# Minibinder variants against a DUF309 domain-containing protein

The target was a DUF309 domain-containing protein from Pseudomonadota.

Target sequence: MNHEFAWDELELLWNANNFGAVHDWLGERWNYQIQTRPAGHEDPDAQFLQGLAFAALAFYFTQNHNQDGAALLAEDGLARLARFLPVYRGLEVAPVLETLHTLRPLLEGLEHEADCPMQPFVFNKLAYQVIN

Starting binder sequence: HLTPEEKKEQRKEQRAEHQSLKDQTEQLKEDVKNSETISEKKKKILLQFIEILEQKLEKAKAMLDDPETEGDDIMSALIAIALFLSIVQERAAD

Predicted starting complex, target first:
């Protein structure tokens, strides 16, 4: 069904920078895919949703001053989402990857969590194709 | 809307899922501590993630023990733990 992923619901959370809520939202959809699809965890929809969760957690930990954790997850978010370019299930993937690319070197350049220079870091808005 | 008997069965299933996630988290912690292939910097990061998982599991336990907590809220909490656990497990396997 076209609204199964409900990207408009995700957009509200994502564009408010509420990445903890984004992770929870993704978890419910991810769980549905792994429970209902023959490939389970290897299903492409499940892999995509988990890739977005890597990104969301990287952004969450950036906001919560855990730059080492954020950097580790950002690296994985980049690797996992790149294969879904340019658009997957109507969601535009490049804006998410652009934020991850910008964030990763800033985080990797820091020695200590207290030294995070994230002031103010701008997370790209979620973009998706509207289907009539 | 669930009947009282359906709510009781749901809570029983949620306690089992919670225990399964707790057991998996404990196994993951031991695997990370004992790994000979994970760098010490990566171990520190993964153990921080595991500590967060343990805190979330304790909060979910408190929700399970509170008869006032809605089953849908418990379900959402357990699913969020499962997703985060899966992410940490994949990082530990690399």

Every structure and binding outcome described here was computed rather than measured.

## The nonpolar faces of helices 2 and 3

Owing to the binder mutations F49->V/S86->Y, the predicted complex became far weaker than that of the starting design, which remained the template (the best design so far, on which each mutant was built). F49, on helix 2, had rested against the target's F61, G69 and L73, while S86, on helix 3, had touched target W30 and hydrogen-bonded to Q50. The mutant could not be placed reliably. Valine may have been too short or tyrosine too bulky, but their effects could not be separated.

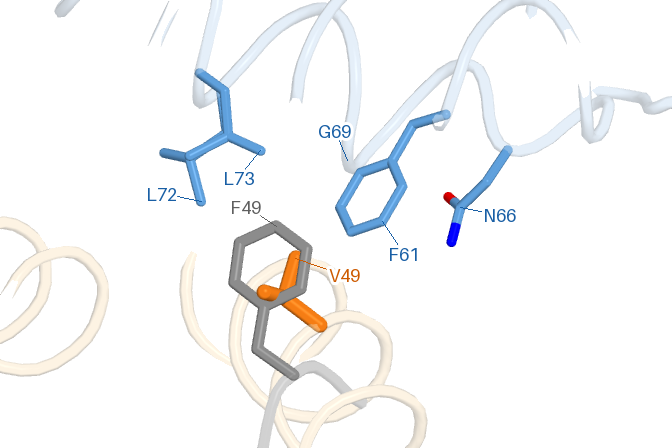
F49->V near target F61, G69 and L73, with the old side chain in gray, the new one in orange and target residues in blue. Throughout, dashed lines are the polar contacts of just the one model drawn; some don't hold up in repeat predictions, and the text doesn't count them.

The predicted binding outcome for L83->N, compared with the template, was a large loss. L83 had reached from helix 3 into a pocket lined by the target's H23, L26, G27, W30 and A53, and with asparagine no convincing complex formed. The two side chains are similar in size, so polarity was the likely problem: burying an amide is costly unless its hydrogen bonds to water are replaced.

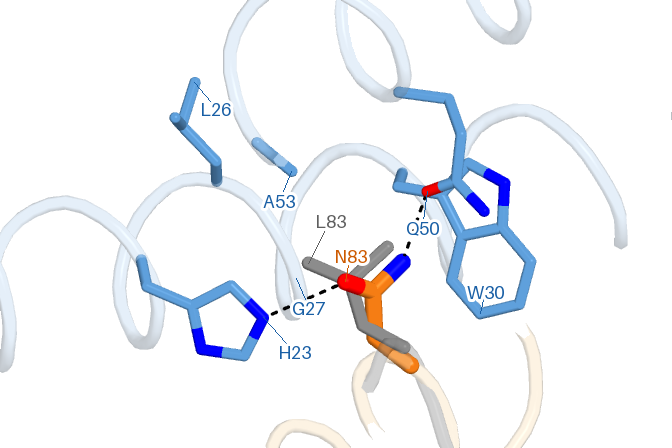
L83->N among target H23, L26, G27, W30 and A53.

When L83->R/E90->I was tried, modelled binding dropped sharply, leaving no trustworthy arrangement of the chains. Arginine put a long, charged side chain at the pocket position, and isoleucine removed the carboxylate with which binder E90 had bonded to target Q50 and R80. Given the asparagine result, position 83 was the natural suspect, though this pair could not prove it.

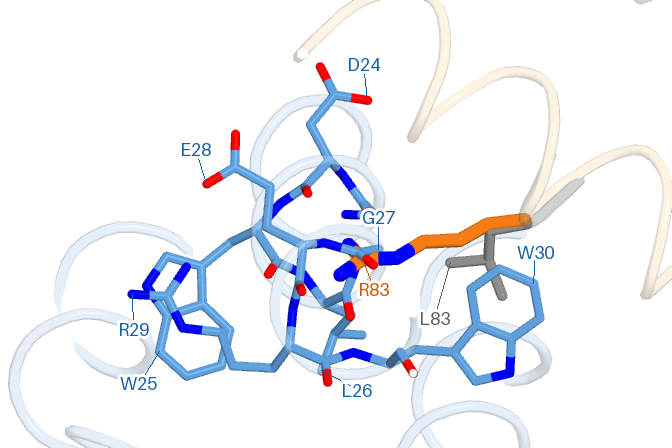
L83->R, with the mutant laid onto the template's pose, beside target H23 through W30.

## Position 59 and the C-terminal half of helix 3

The model indicated that K59->E strengthened the interface, and this mutant became the template. Neither lysine nor glutamate at this helix 2 position made a lasting contact with the target, so the contacts did not explain the gain. The charge reversal may have acted on the binder's own stability or through longer-range electrostatics.

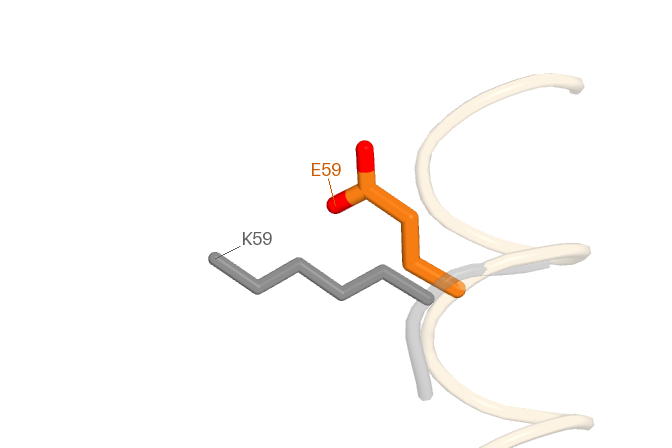
K59->E, with no target residue close enough to be drawn.

With I87->K, the predicted complex weakened greatly. I87, a helical turn beyond L83, had nestled against the target's A53, F54 and L57, whereas the lysine mutant found no dependable binding mode. That wholly nonpolar patch presumably offered nothing to compensate a buried charge.

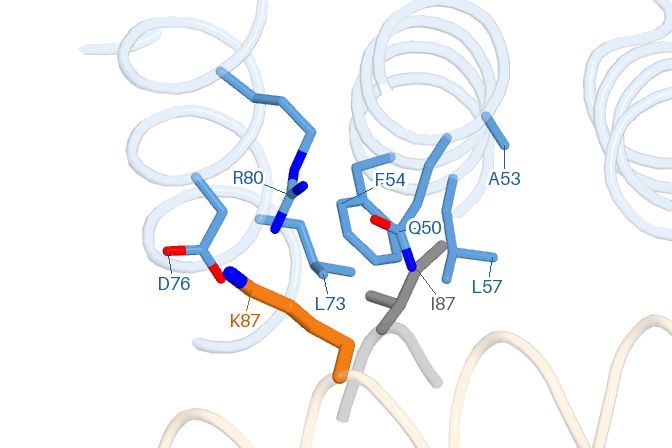
I87->K facing target A53, F54 and L57.

For E90->S, the computed outcome against the template was a gain, and serine was carried forward. Glutamate had lain against target R80 in a salt bridge; serine met the same arginine with a hydrogen bond. Exposed salt bridges often contribute little, since water solvates both partners well, but the contacts alone did not show why serine did better.

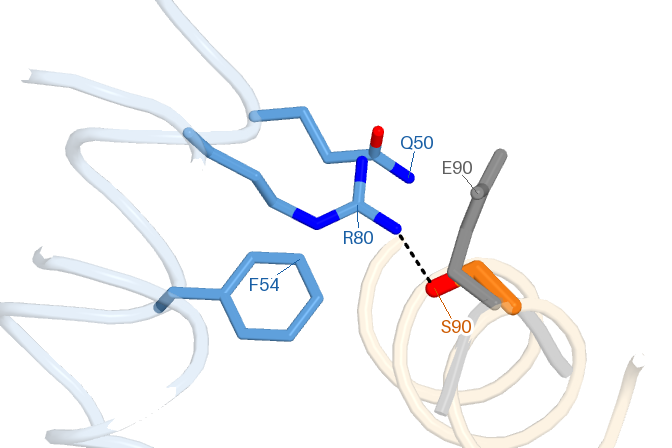
E90->S near target Q50, F54 and R80.

Next came L83->F/R91->L, and modelled binding rose substantially, making this the new template. In the previous template L83 had touched target H23, G27, W30 and A53, and the phenyl ring extended that reach to L26 and Q50. Binder R91 had leaned on target L72 and D76, forming salt bridges to E75 and D76. Leucine gave up those bridges, kept the packing and added target F54 and L73, a nonpolar surface that probably suited it.

Elsewhere, binder K42 settled against target L72, and target R80 exchanged its hydrogen bond with binder S90 for a salt bridge with binder D94. This mutant alone could not assign the gain to either mutation.

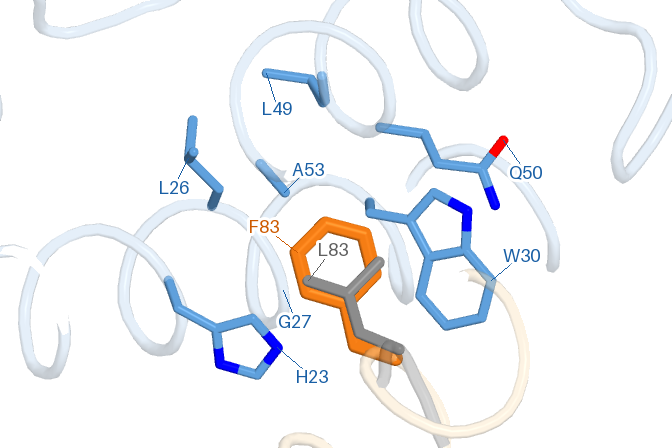
L83->F among target H23, L26, G27, W30, Q50 and A53.

According to the model, I79->T/I87->R severely weakened the interface. On helix 3, threonine kept I79's contacts with target E28 and N31 but lost G27. Arginine at 87 stayed against target F54 and L57 while trading A53 for Q50. Binder S86 came away from target W30 and Q50, and binder D94 lost its salt bridge, although binder Q48 and S90 gained hydrogen bonds to target N66 and R80, respectively. A charge on the nonpolar patch would fit the earlier lysine result, but threonine may have contributed.

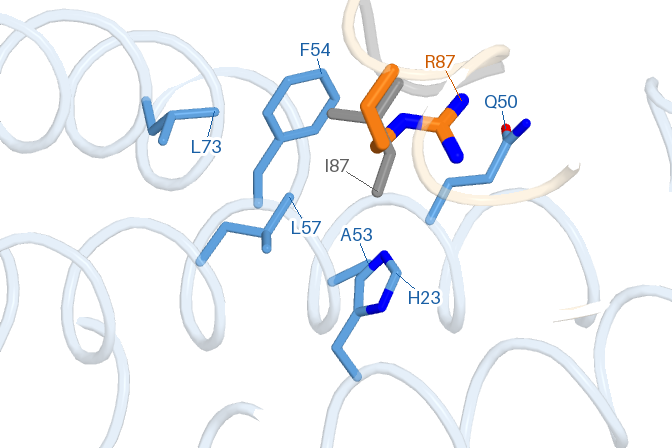
I87->R near target Q50, A53, F54 and L57.

After T69->S/S90->E, the predicted complex was about as stable as before, and the template was kept. Binder position 69 lay in a loop and had no persistent target contact with either side chain. S90 had only grazed target Q50, F54 and R80, and glutamate restored the salt bridge to R80 with no net benefit for the pair. Serine's earlier advantage may therefore have depended on its neighbours at the time.

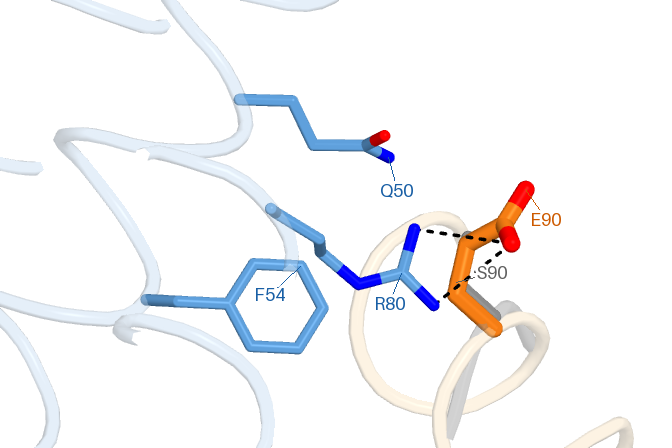
S90->E beside target Q50, F54 and R80.

## Around the target's F61, W30 and D76

The predicted outcome for F49->Q, relative to the template, was a loss. Glutamine still reached target F61 but no longer covered G69 and L73, while binder D94 picked up a contact with target D76. Glycine leaves a shallow hollow on a helix, and a flat aromatic ring probably covered the one at G69 better than a flexible amide could.

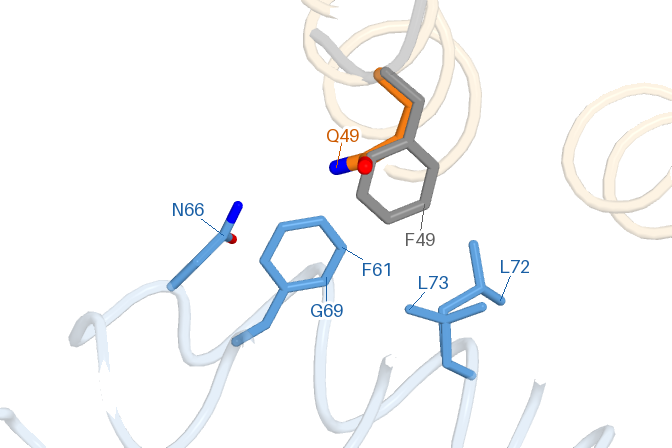
F49->Q near target F61, G69 and L73.

When I79->R was tried, modelled binding held roughly steady, and isoleucine was retained. Arginine lost the contact with target G27 but stayed against E28 and N31, adding a salt bridge to the former and a backbone hydrogen bond with the latter. This partly polar site evidently tolerated a charge, perhaps because the new bonds just repaid the lost packing and the cost of ordering a long side chain.

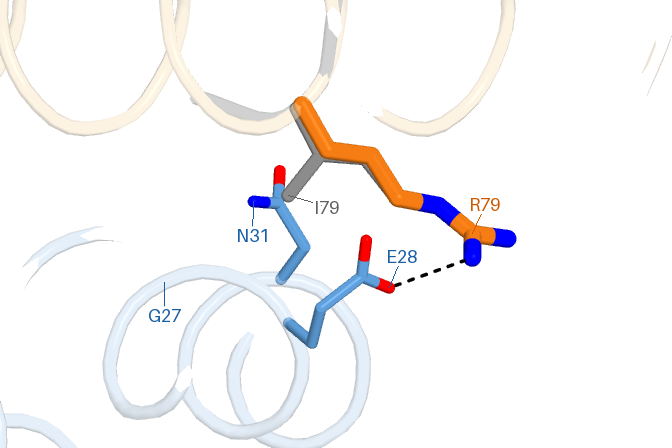
I79->R beside target G27, E28 and N31.

The model suggested that D94->N left the interface about as strong as before, so it was not adopted. At the binder's C-terminus, aspartate had paired with target R80 while sitting near the like-charged D76. Asparagine hydrogen-bonded to D76 instead. An attraction and a repulsion disappeared together, plausibly cancelling out.

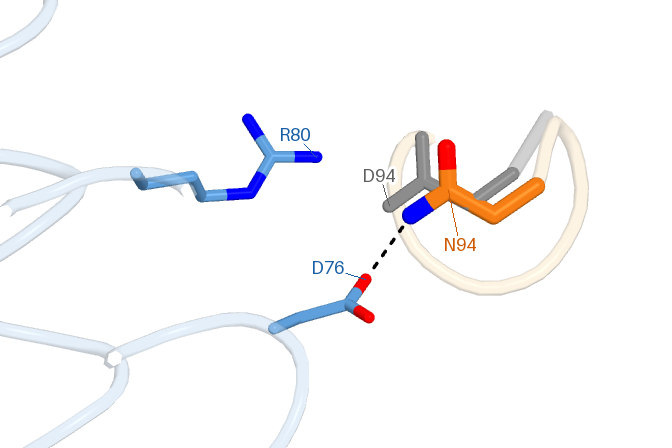
D94->N with target D76 and R80.

With F83->L/D94->N, the predicted complex held about as well as the template, which stayed in place. Leucine lost target L26 but kept the rest of the pocket, and N94 again swapped the R80 salt bridge for a hydrogen bond to target D76. Binder A82 came against target W30 and binder S90 bonded to target R80, adjustments that may have compensated.

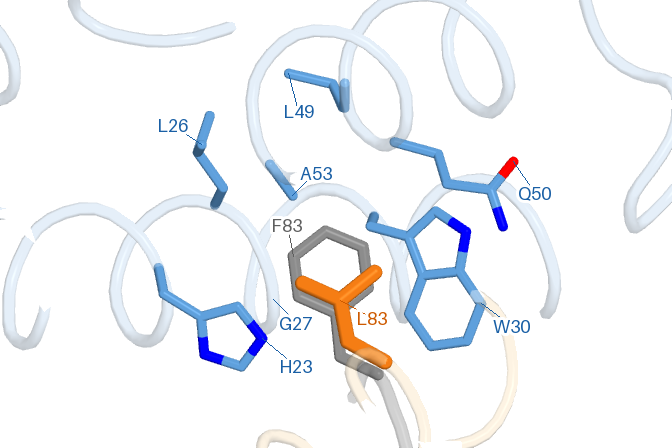
F83->L among target H23, L26, G27, W30, Q50 and A53.

For F49->M/F84->S, the computed outcome against the template was a loss. Methionine held on to target F61 and L73 but not G69. On helix 3, serine replaced F84's packing against target L57 with a hydrogen bond to H23.

The changes spread: binder I52, I79 and L91 lost target F61, G27 and L73, respectively, while binder K41, I45 and S90 gained contacts with target D68, G69 and R80. Removing both rings probably loosened the hydrophobic core of the interface, though the share of each remained unknown.

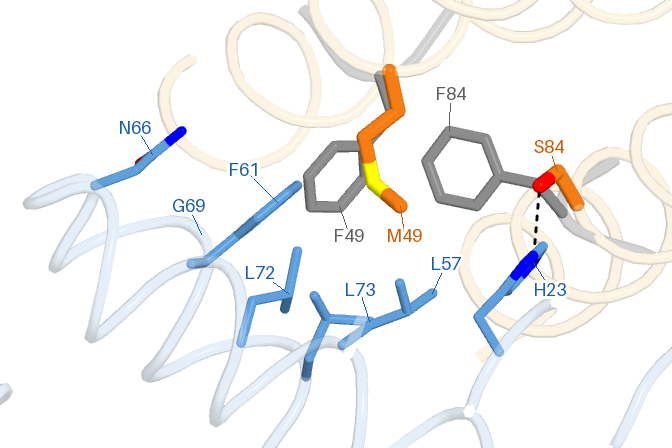
F49->M/F84->S with target H23, L57, F61, G69 and L73.

F83->L was then tried alone, and modelled binding hardly moved, so the template kept phenylalanine. Leucine gave up target L26 and Q50 but still touched H23, G27, W30 and A53, and binder A82 again met W30. The pocket apparently accepted either hydrophobic residue. Because this mutant kept L91 while undoing its partner mutation, it pointed to R91->L as the main source of that pair's large predicted gain.

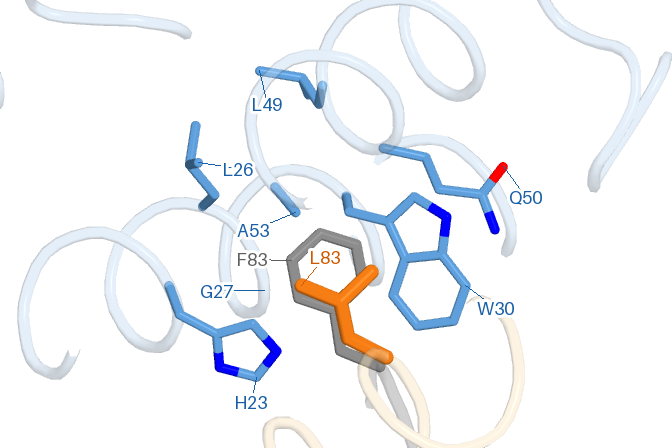
F83->L near target H23, L26, G27, W30, Q50 and A53.

## The rim along helix 2

In the model, Q48->A left the strength of the interface essentially unchanged, and the template stood. Glutamine had only brushed N66, in a target loop, and alanine made no sustained contact. The amide seemed to have contributed little.

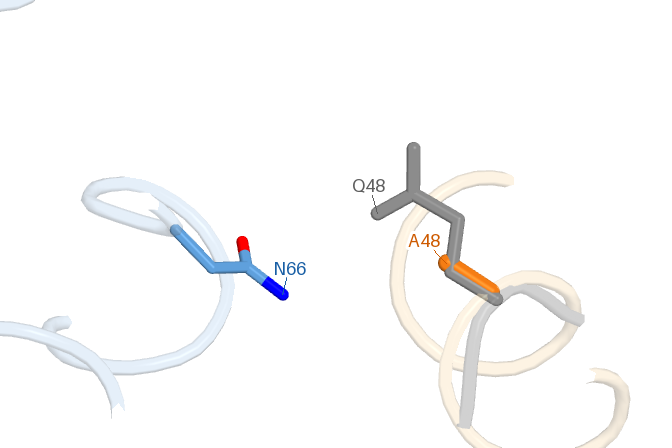
Q48->A near target N66.

Following K41->H, the predicted complex stayed about as strong as before, and lysine was kept. Lysine had scarcely reached target D68, whereas histidine rested against it. Such a peripheral contact probably buried too little surface to matter.

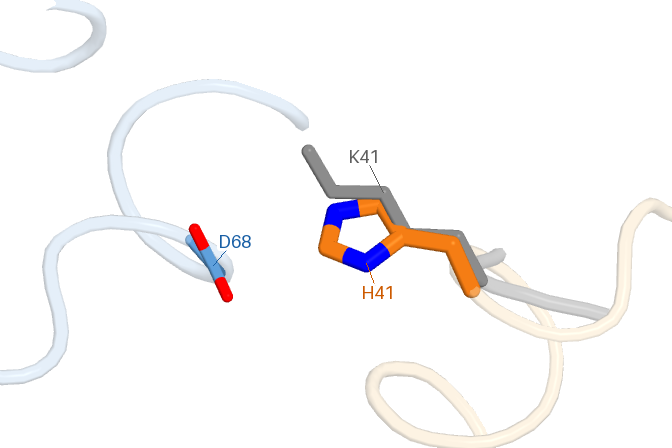
K41->H beside target D68.

## The polar edge at the target's Q50 and R80

The predicted outcome for S90->H, set against the template, was a wash, and it was not carried forward. Where serine had skimmed the surface, histidine hydrogen-bonded to target Q50 and lay against R80. As with the return of glutamate, closer contact brought no clear benefit, possibly because water served these polar residues equally well.

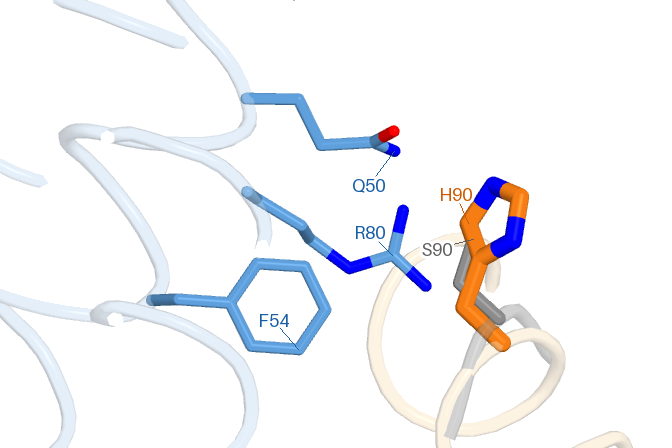
S90->H near target Q50, F54 and R80.

## The whole interface

The best design carried K59->E/L83->F/E90->S/R91->L. Its interface was modelled with confidence, and it was predicted to bind far better than the starting design.

Final binder sequence: HLTPEEKKEQRKEQRAEHQSLKDQTEQLKEDVKNSETISEKKKKILLQFIEILEQKLEEAKAMLDDPETEGDDIMSALIAIAFFLSIVQSLAAD

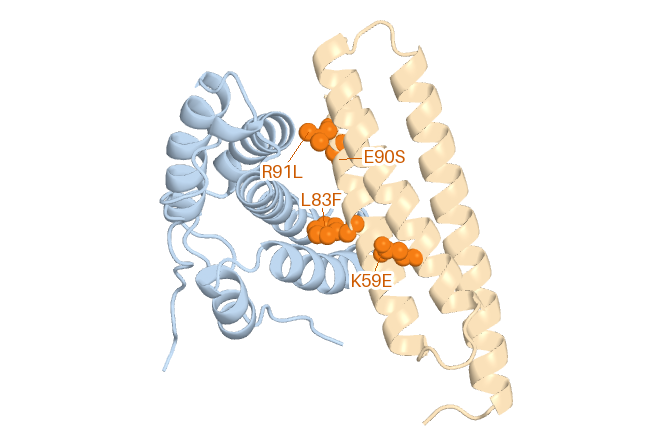
The final complex, with the target in pale blue, the binder in pale orange and side chains that differ from the start as orange spheres.

The predictions favored a continuous hydrophobic stripe along binder helix 3. That meant leucine or phenylalanine at 83 for the pocket by target G27 and W30, isoleucine at 87 for target A53, F54 and L57, and leucine rather than arginine at 91 for target F54, L72 and L73. On helix 2 they favored phenylalanine at 49, spanning target F61, G69 and L73. Binder F84 and the small S86 also looked worth keeping, though each was changed only alongside F49.

The edges were more forgiving. Binder position 79 accepted isoleucine or arginine, and the substitutions at 41, 48 and 94 made little predicted difference. Glutamate at 59 was favored for reasons the contacts did not reveal, as was serine at 90, although other polar residues later did about as well there. Extra salt bridges and hydrogen bonds at the rim earned little. Above all, the predictions favored keeping polar or charged side chains out of binder positions 49, 83 and 87.